The target is a YdeN-like protein with this sequence: MNVFIFHGTMGSPEGNWFPWLKQQLTNQGIKVYVPRFPTPEGQSLESWLKVFEPYQKCVNQDSVFVGHSMGSGFFLRLLEERTNPIKAAILAAPFDGFIGEEPYDTLNKSFIDHPFNWEKIKKNCPKFTVVAGDDDPYVALKFSQSVADGLGVKLNLIKGGKHLGETLRKFPEVLVEIKLLKENNN

The starting design is an 88-residue minibinder: MSTYLVKFILKDDKKPSFAIDVAEVDPGVPATIVLDGQTLTLTFESKSDKKVKVKQAGKPSVEVKVGKTVELKLDDGKKLLVLVVPVD

Predicted starting complex, target first:
């Protein structure tokens, strides 16, 4: 099993809970990739696809995608175009449209200015977990609920979770989901 | 004595979403969690190597196998899913 962690807009591999999660997983012998995407300067779906290209050879049916915010939206675009499925995906504070917040709507435009093809996405990943804070100040709950509905799963709410971002240095809920995937790997 | 890592899910069939929490709990010490405005106090005690007894005041204790979910019926008819996370 290997894990890919996708940061969001204005994020980085060193942000939020990503270093903590990487350390927890690496301590259990799990290979972890945390790609560095251009943001805010040079951010587009096209530029993030170019960065991800060398990682594609490491993605397989035992891969787990973990995304935060637009990082989740980016890997949903990856899943639309795959021919071979991954194992599972975990989406933290995702959204599928313009959230009404600048500069985010401008930076995110190329990722969300057309509908997600949920049928293609679900064909390429058999298991989704969607998590959101109940008080997210940027992503209204309806957007994360829309993603959960499109994926055919229940939305998991964390009280006081906000954007599940810079205020959160650890994310036990995501770690637990990954541990459960490892235990069920028979 | 090592702590337990415990996952909680409050199921409400009337809602499109579930409230969740994950907490570290000390064996034998009452742990308080708040889910969807509801305060719950539970105690987790070792019964054997792979089994944990879950106690809630005024209710029969329930046994959970580590790595398996148990469902507890709450006074308001909602259901609490409890999972003791396996450790390395």
């Amino acid at each position: 099993m290997n894990v890919f962690i996708f940061h969001g807009t204005m994020g980085s591999p060193e942000g939020n809970w990503f270093p903590w999660l990487k350390q927890q997983l690496t301590n259990q012998g799990i290979k972890v990739y945390v790609p560095r995407f251009p943001t805010p300067e040079g951010q587009s779906l096209e530029s993030w696809l170019k960065v991800f290209e060398p990682y594609q050879k490491c993605v397989n049916q035992d891969s787990v995608f973990v995304g935060h915010s637009m990082g989740s939206g980016f890997f949903l675009r990856l899943l639309e175009e795959r021919t071979n499925p991954i194992k599972a995906a975990i989406l933290a504070a995702p959204f599928d449209g313009f959230i009404g917040e600048e500069p985010y709507d401008t930076l995110n435009k190329s990722f969300i200015d057309h509908p997600f093809n949920w049928e293609k996405i679900k064909k390429n990943c058999p298991k989704f977990t969607v998590v959101a804070g109940d008080d997210d100040p940027y992503v209204a709950l309806k957007f994360s609920q829309s993603v959960a509905d499109g994926l055919g799963v229940k939305l998991n709410l964390i009280k006081g979770g906000k954007h599940l971002g810079e205020t959160l240095r650890k994310f036990p809920e995501v770690l637990v989901e990954i541990k459960l995937l490892k235990e069920n790997n028979n | 004595m090592s702590t337990y890592l415990v996952k909680f899910i409050l199921k409400d069939d009337k809602k499109p979403s579930f409230a969740i929490d994950v907490a570290e709990v000390d064996p034998g010490v009452p742990a308080t969690i708040v889910l969807d405005g509801q305060t719950l106090t539970l105690t987790f005690e070792s019964k054997s190597d792979k089994k944990v007894k879950v106690k809630q005041a005024g209710k029969p204790s329930v046994e959970v196998k580590v790595g398996k979910t148990v469902e507890l019926k709450l006074d308001d008819g909602k259901k609490l899913l409890v999972l003791v996370v396996p450790v390395d």

The site combines a target strand, Leu155 to Ile158, with a helical surface running from Pro172 to Asn184. The target's Lys154 sits in a loop just before the strand. The binder's second strand pairs with that strand through backbone hydrogen bonds, while side chains from its first, second and eighth strands meet the helical surface.

All structures and binding outcomes here come from computation, and none has been measured. Each candidate is made from the parent, the best design so far, and compared with it.

## Pro16 and Ser17

The binder's Pro16, in a loop, rests against target Gln145, and Ser17, on the second strand, lies against target Leu155 and Leu157. What does P16Q/S17L do?

It brings a large predicted loss, and the parent stays. No reliable pose emerges, so contacts cannot explain the result. Losing proline's rigidity or crowding position 17 could each be responsible.

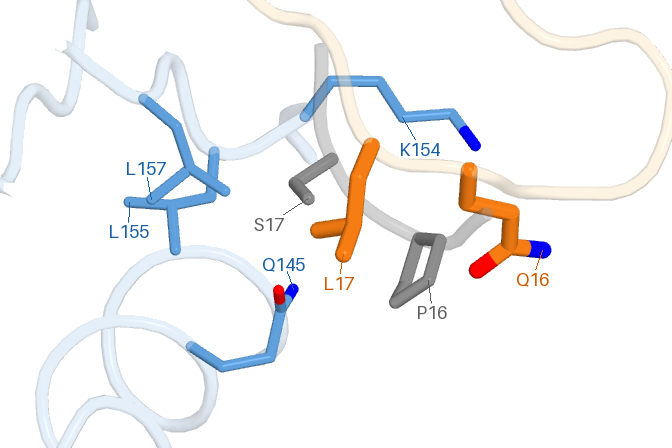
P16Q/S17L is laid onto the parent's pose near target Gln145, Lys154, Leu155 and Leu157, with old side chains gray, new ones orange and target residues blue. These views use one predicted model apiece and draw its polar contacts as dashes; the text counts only contacts that most of the models share.

## Ser17 and Phe18

Next to Ser17, the binder's Phe18 touches target Lys154 and pairs its backbone with Leu155 and Leu157. How does S17V/F18W, which enlarges both side chains, fare?

The candidate is predicted to bind far more weakly and is dropped. Its placement on the target is uncertain. Extra bulk may obstruct the strand pairing, though neither mutation can be blamed alone.

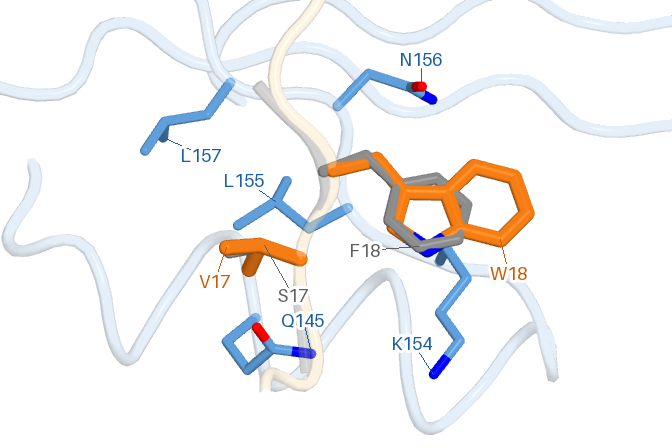
S17V/F18W is shown with target Gln145 and Lys154 through Leu157.

## Serine at position 88

Asp88 ends the binder's chain and has no steady contact with the target. Does D88S make a difference?

Predicted binding is essentially unchanged, so Asp88 stays. The serine only grazes target Gln28 and Lys179, which suggests that the tail contributes little in this parent.

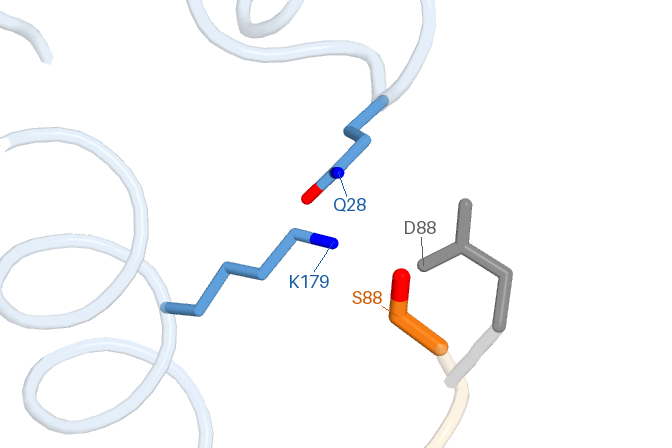
D88S appears beside target Gln28 and Lys179.

## Aspartate at position 18

What happens when F18D replaces the binder's aromatic ring, which lies against target Lys154, with a short acidic side chain?

Predicted binding is improved, and F18D is carried forward. Asp18 keeps the strand pairing and the contact with Lys154, and now forms a salt bridge to that lysine. The binder's Asp12 also gains a backbone hydrogen bond to it. A small polar residue probably suits this charged neighbor better than a ring does, with the opposite charge a possible bonus.

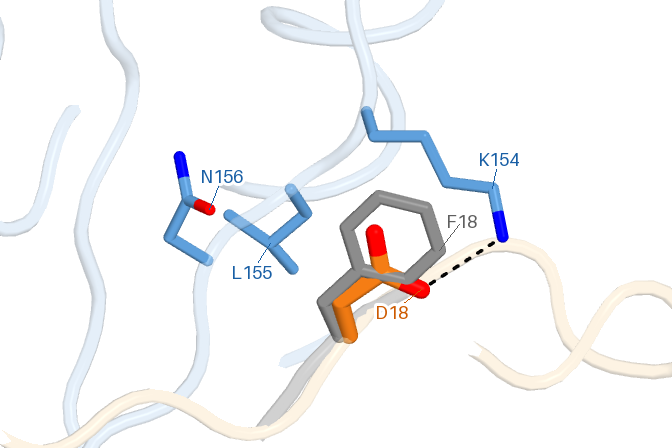
F18D is shown with target Lys154, Leu155 and Asn156.

## Asparagine at position 87

Val87, in the binder's tail, makes no lasting target contact. Does V87N matter?

It gives a predicted gain and joins F18D in the parent. Asn87 only brushes target Gln24, Leu175 and Lys179, but other contacts shift. Binder Leu5 picks up target Leu175 and Lys179, binder Val85 trades target Val176 for Lys179, and binder Pro86 leaves target Glu183. The benefit may come from this resettling on the helical surface.

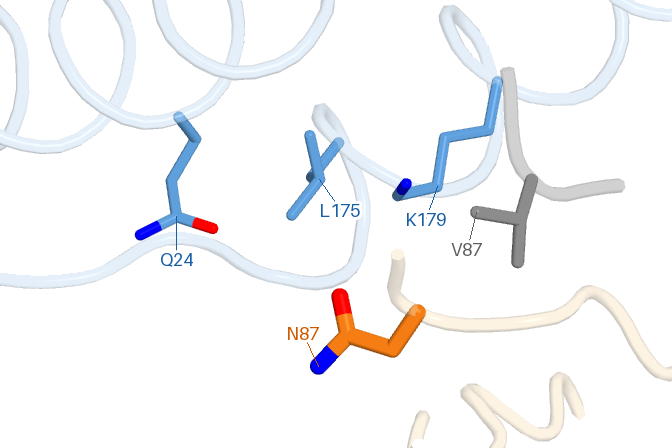
V87N is shown near target Gln24, Leu175 and Lys179, with the earlier binder laid onto the new pose.

## Lys7 and Ser17

On the binder's first strand, Lys7 touches target Val176 and forms a salt bridge with Glu177, while binder Ser17 meets target Leu155 and Leu157. What comes of K7Y/S17Y?

Predicted binding is sharply reduced, and the parent is kept. There is no trustworthy pose to inspect. Tyrosine cannot reproduce the lysine's salt bridge and may be too large for position 17, but these effects cannot be separated.

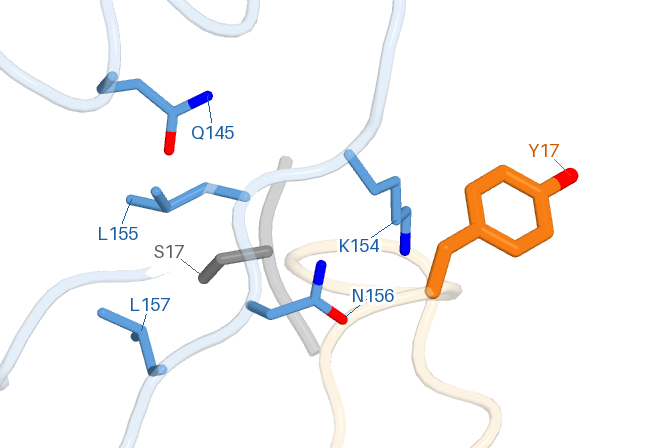
S17Y is laid onto the parent's pose beside target Gln145 and Lys154 through Leu157.

## Phenylalanine at position 88

In the current parent, the terminal Asp88 makes backbone hydrogen bonds with target Gln28 and Lys179. How does D88F compare?

It is far inferior by the score and is set aside. Phe88 lies against target Gln28, Lys179 and Lys182 without those bonds. Binder Leu5 loses target Leu175 and Lys179, binder Val85 moves from target Leu180 to Val176, and binder Pro86 returns to target Glu183. A ring seems a poor match for its polar neighbors and appears to undo much of the shift that came with V87N.

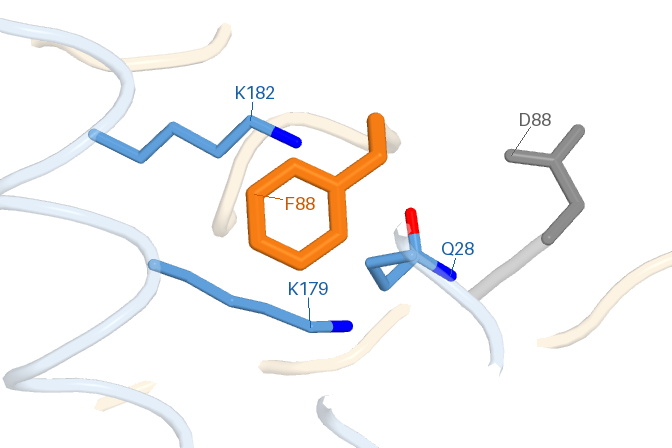
D88F is shown near target Gln28, Lys179 and Lys182, with the earlier binder laid onto the new pose.

## Tyrosine at position 87

The binder's Asn87 makes only glancing contact with target Gln24, Leu175 and Lys179. What does the larger side chain of N87Y do in the tail?

The candidate is about level with the parent by the score, so Asn87 remains. Tyr87 settles against target Leu175, while binder Asp88 loses its backbone hydrogen bond with target Gln28. The two changes may offset each other.

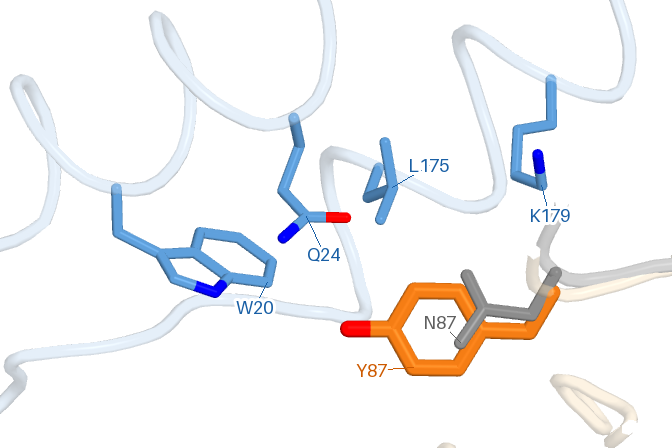
N87Y appears with target Trp20, Gln24, Leu175 and Lys179.

## Leucine at position 88

What if D88L puts an aliphatic side chain at the binder's terminus, where Asp88 bonds with target Gln28 and Lys179?

The result is a predicted loss, and the parent stands. Leu88 keeps the backbone hydrogen bond with Lys179 but loses the one with Gln28. Once the tail is engaged, it seems to suit an acidic residue better than a hydrophobic one, perhaps because of the nearby target lysines.

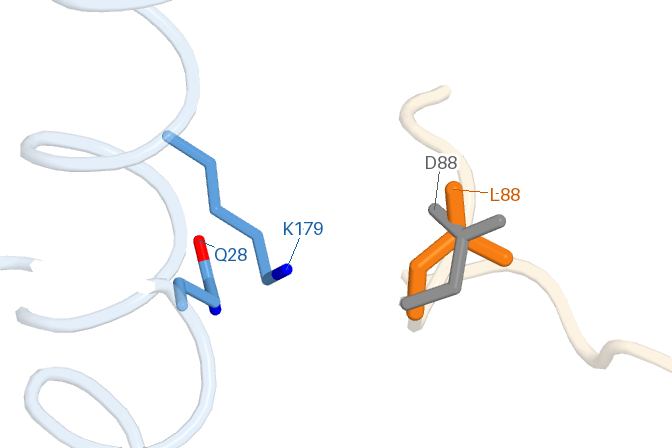
D88L is shown beside target Gln28 and Lys179.

## Asp18 and Ile20

On the binder's second strand, Asp18 forms the salt bridge with target Lys154, and Ile20 nestles against target Asn156, Ile158 and Glu173. How does D18S/I20M fare?

This candidate is predicted to bind more weakly and is not kept. Both positions retain their backbone pairing, but Ser18 loses target Lys154 and Met20 loses target Ile158. Binder Val85 also shifts from target Leu180 to Val176. Flexible methionine may fit less snugly than branched isoleucine, although the missing salt bridge could also contribute.

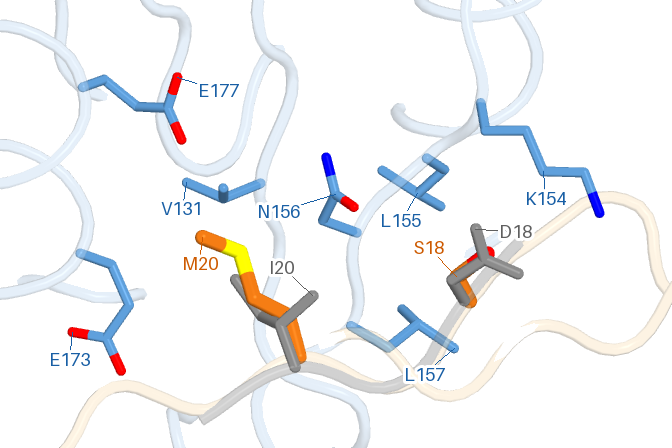
D18S/I20M is shown with target residues including Lys154 through Leu157, Glu173 and Glu177.

## Glutamate at position 85

Val85, on the binder's eighth strand, sits against target Lys179 and Leu180. What is the effect of adding a charge with V85E?

A large predicted loss follows, so valine stays. Glu85 still touches Lys179, but it loses Leu180 and lies near the target's negatively charged Glu183. Binder Leu5 also loses target Leu175. Charge repulsion and poorer hydrophobic packing are both likely causes.

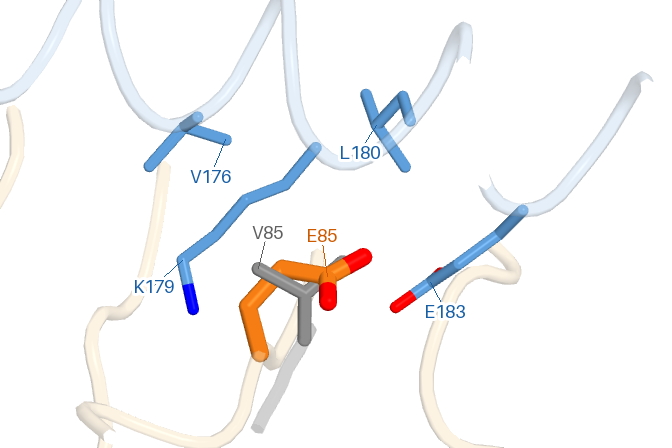
V85E appears among target Val176, Lys179, Leu180 and Glu183.

## Threonine at position 85

V85T keeps the branched shape of the binder's valine but swaps a methyl for a hydroxyl beside target Lys179 and Leu180. How does it compare?

Predicted binding is reduced, though less than with glutamate, and the parent is retained. Thr85 only skims target Val176 and Leu180, and binder Leu5 loses target Leu175 and Lys179. Since the shape is so similar, the position probably needs a nonpolar surface.

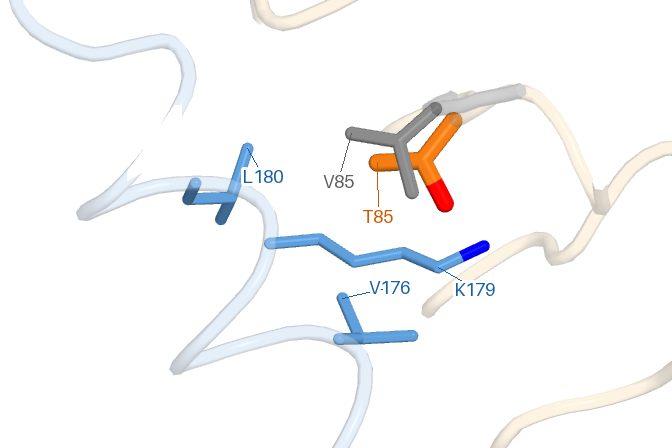
V85T is shown with target Val176, Lys179 and Leu180.

## Ser17 and Lys68

The binder's Ser17 lies against target Leu155 and Leu157, while its Lys68, in a loop, has no steady partner on the target. What does S17T/K68S do?

It is inferior by the score and is dropped. Thr17 touches the same leucines, Ser68 grazes target Leu180, and binder Val85 exchanges target Leu180 for Val176. These contacts offer no clear explanation, and either mutation could be the cause.

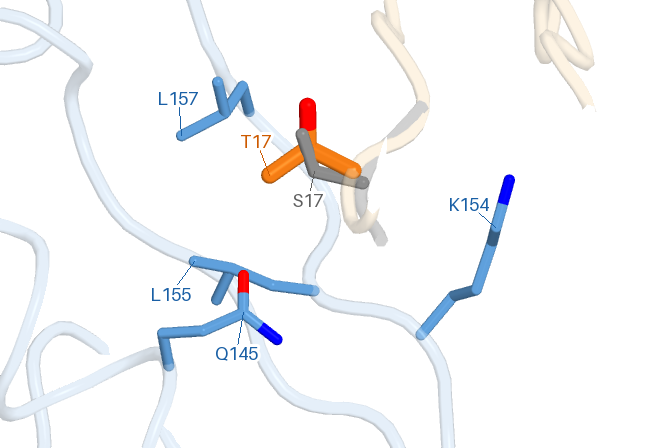
S17T is shown near target Gln145, Lys154, Leu155 and Leu157.

## Asp18 and Leu83

The binder's Asp18 pairs its charge with target Lys154, and Leu83, on the eighth strand, rests on target Leu180. What happens when D18S/L83S makes both serine?

The candidate is predicted to bind more tightly and becomes the parent. Ser18 gives up the salt bridge but keeps the strand pairing, and Ser83 still touches Leu180. Binder Lys7 now reaches Leu180 too, and binder Gly67 and Lys68 form hydrogen bonds with target Asn184. A smaller residue at 83 may let that loop approach the helix, but neither mutation is tested alone.

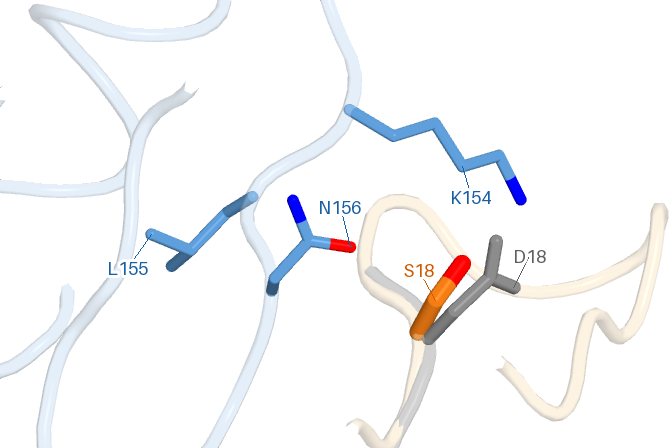
D18S appears with target Lys154, Leu155 and Asn156.

## Lysine at position 22

Val22, on the binder's second strand, contacts target Pro172, Glu173 and Val176. What does a positive charge from V22K do there?

Predicted binding stays about the same, and Val22 is kept. Lys22 retains Pro172 and forms a salt bridge with Glu173, but loses Val176. Elsewhere, binder Leu5 trades target Lys179 for Pro172, binder Ile20 and Asp88 add contacts, and binder Lys7 and Gly67 lose those just acquired. The gains and losses plausibly cancel.

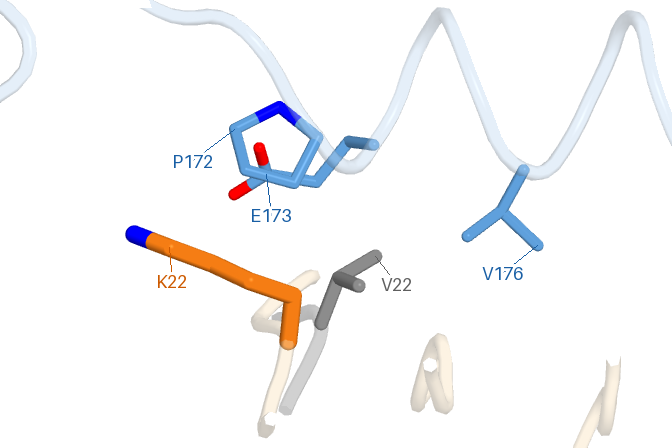
V22K is shown with target Pro172, Glu173 and Val176.

## The best design

The D18S/L83S candidate is the best overall, far superior to the start by the score and with a confidently modelled interface. It differs from the start by F18S/L83S/V87N.

Its sequence is: MSTYLVKFILKDDKKPSSAIDVAEVDPGVPATIVLDGQTLTLTFESKSDKKVKVKQAGKPSVEVKVGKTVELKLDDGKKLLVSVVPND

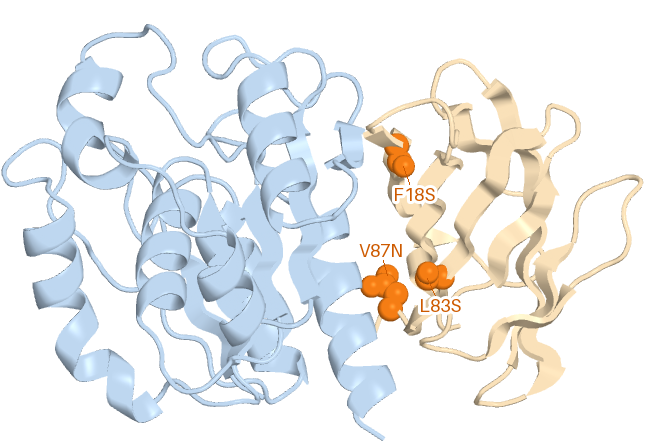
The whole final complex shows the target in pale blue and the binder in pale orange, with the side chains changed by F18S/L83S/V87N as orange spheres.

## What does this target want from a binder?

The predictions favor a binder strand whose backbone pairs with target Leu155 and Leu157 through positions 18 and 20. Binder position 18 does well with a small polar side chain, and a salt bridge to target Lys154 appears optional. Serine at 17 and isoleucine at 20 are the safer choices, as is Lys7 opposite target Glu177. Every candidate that replaces one of these shows a predicted loss, though always alongside a second mutation.

Against target Val176, Lys179 and Leu180, the favored design places nonpolar Leu5 and Val85, with Val22 also reaching Val176. Its small Ser83 accompanies hydrogen bonds from binder Gly67 and Lys68 to target Asn184. In the binder's tail, the predictions prefer asparagine to valine at 87, with tyrosine about equal to asparagine, and support keeping Asp88 near target Gln28 and Lys179.

They argue against polar or acidic residues at binder position 85, hydrophobic ones at 88 and, less certainly, added bulk at 17 and 18.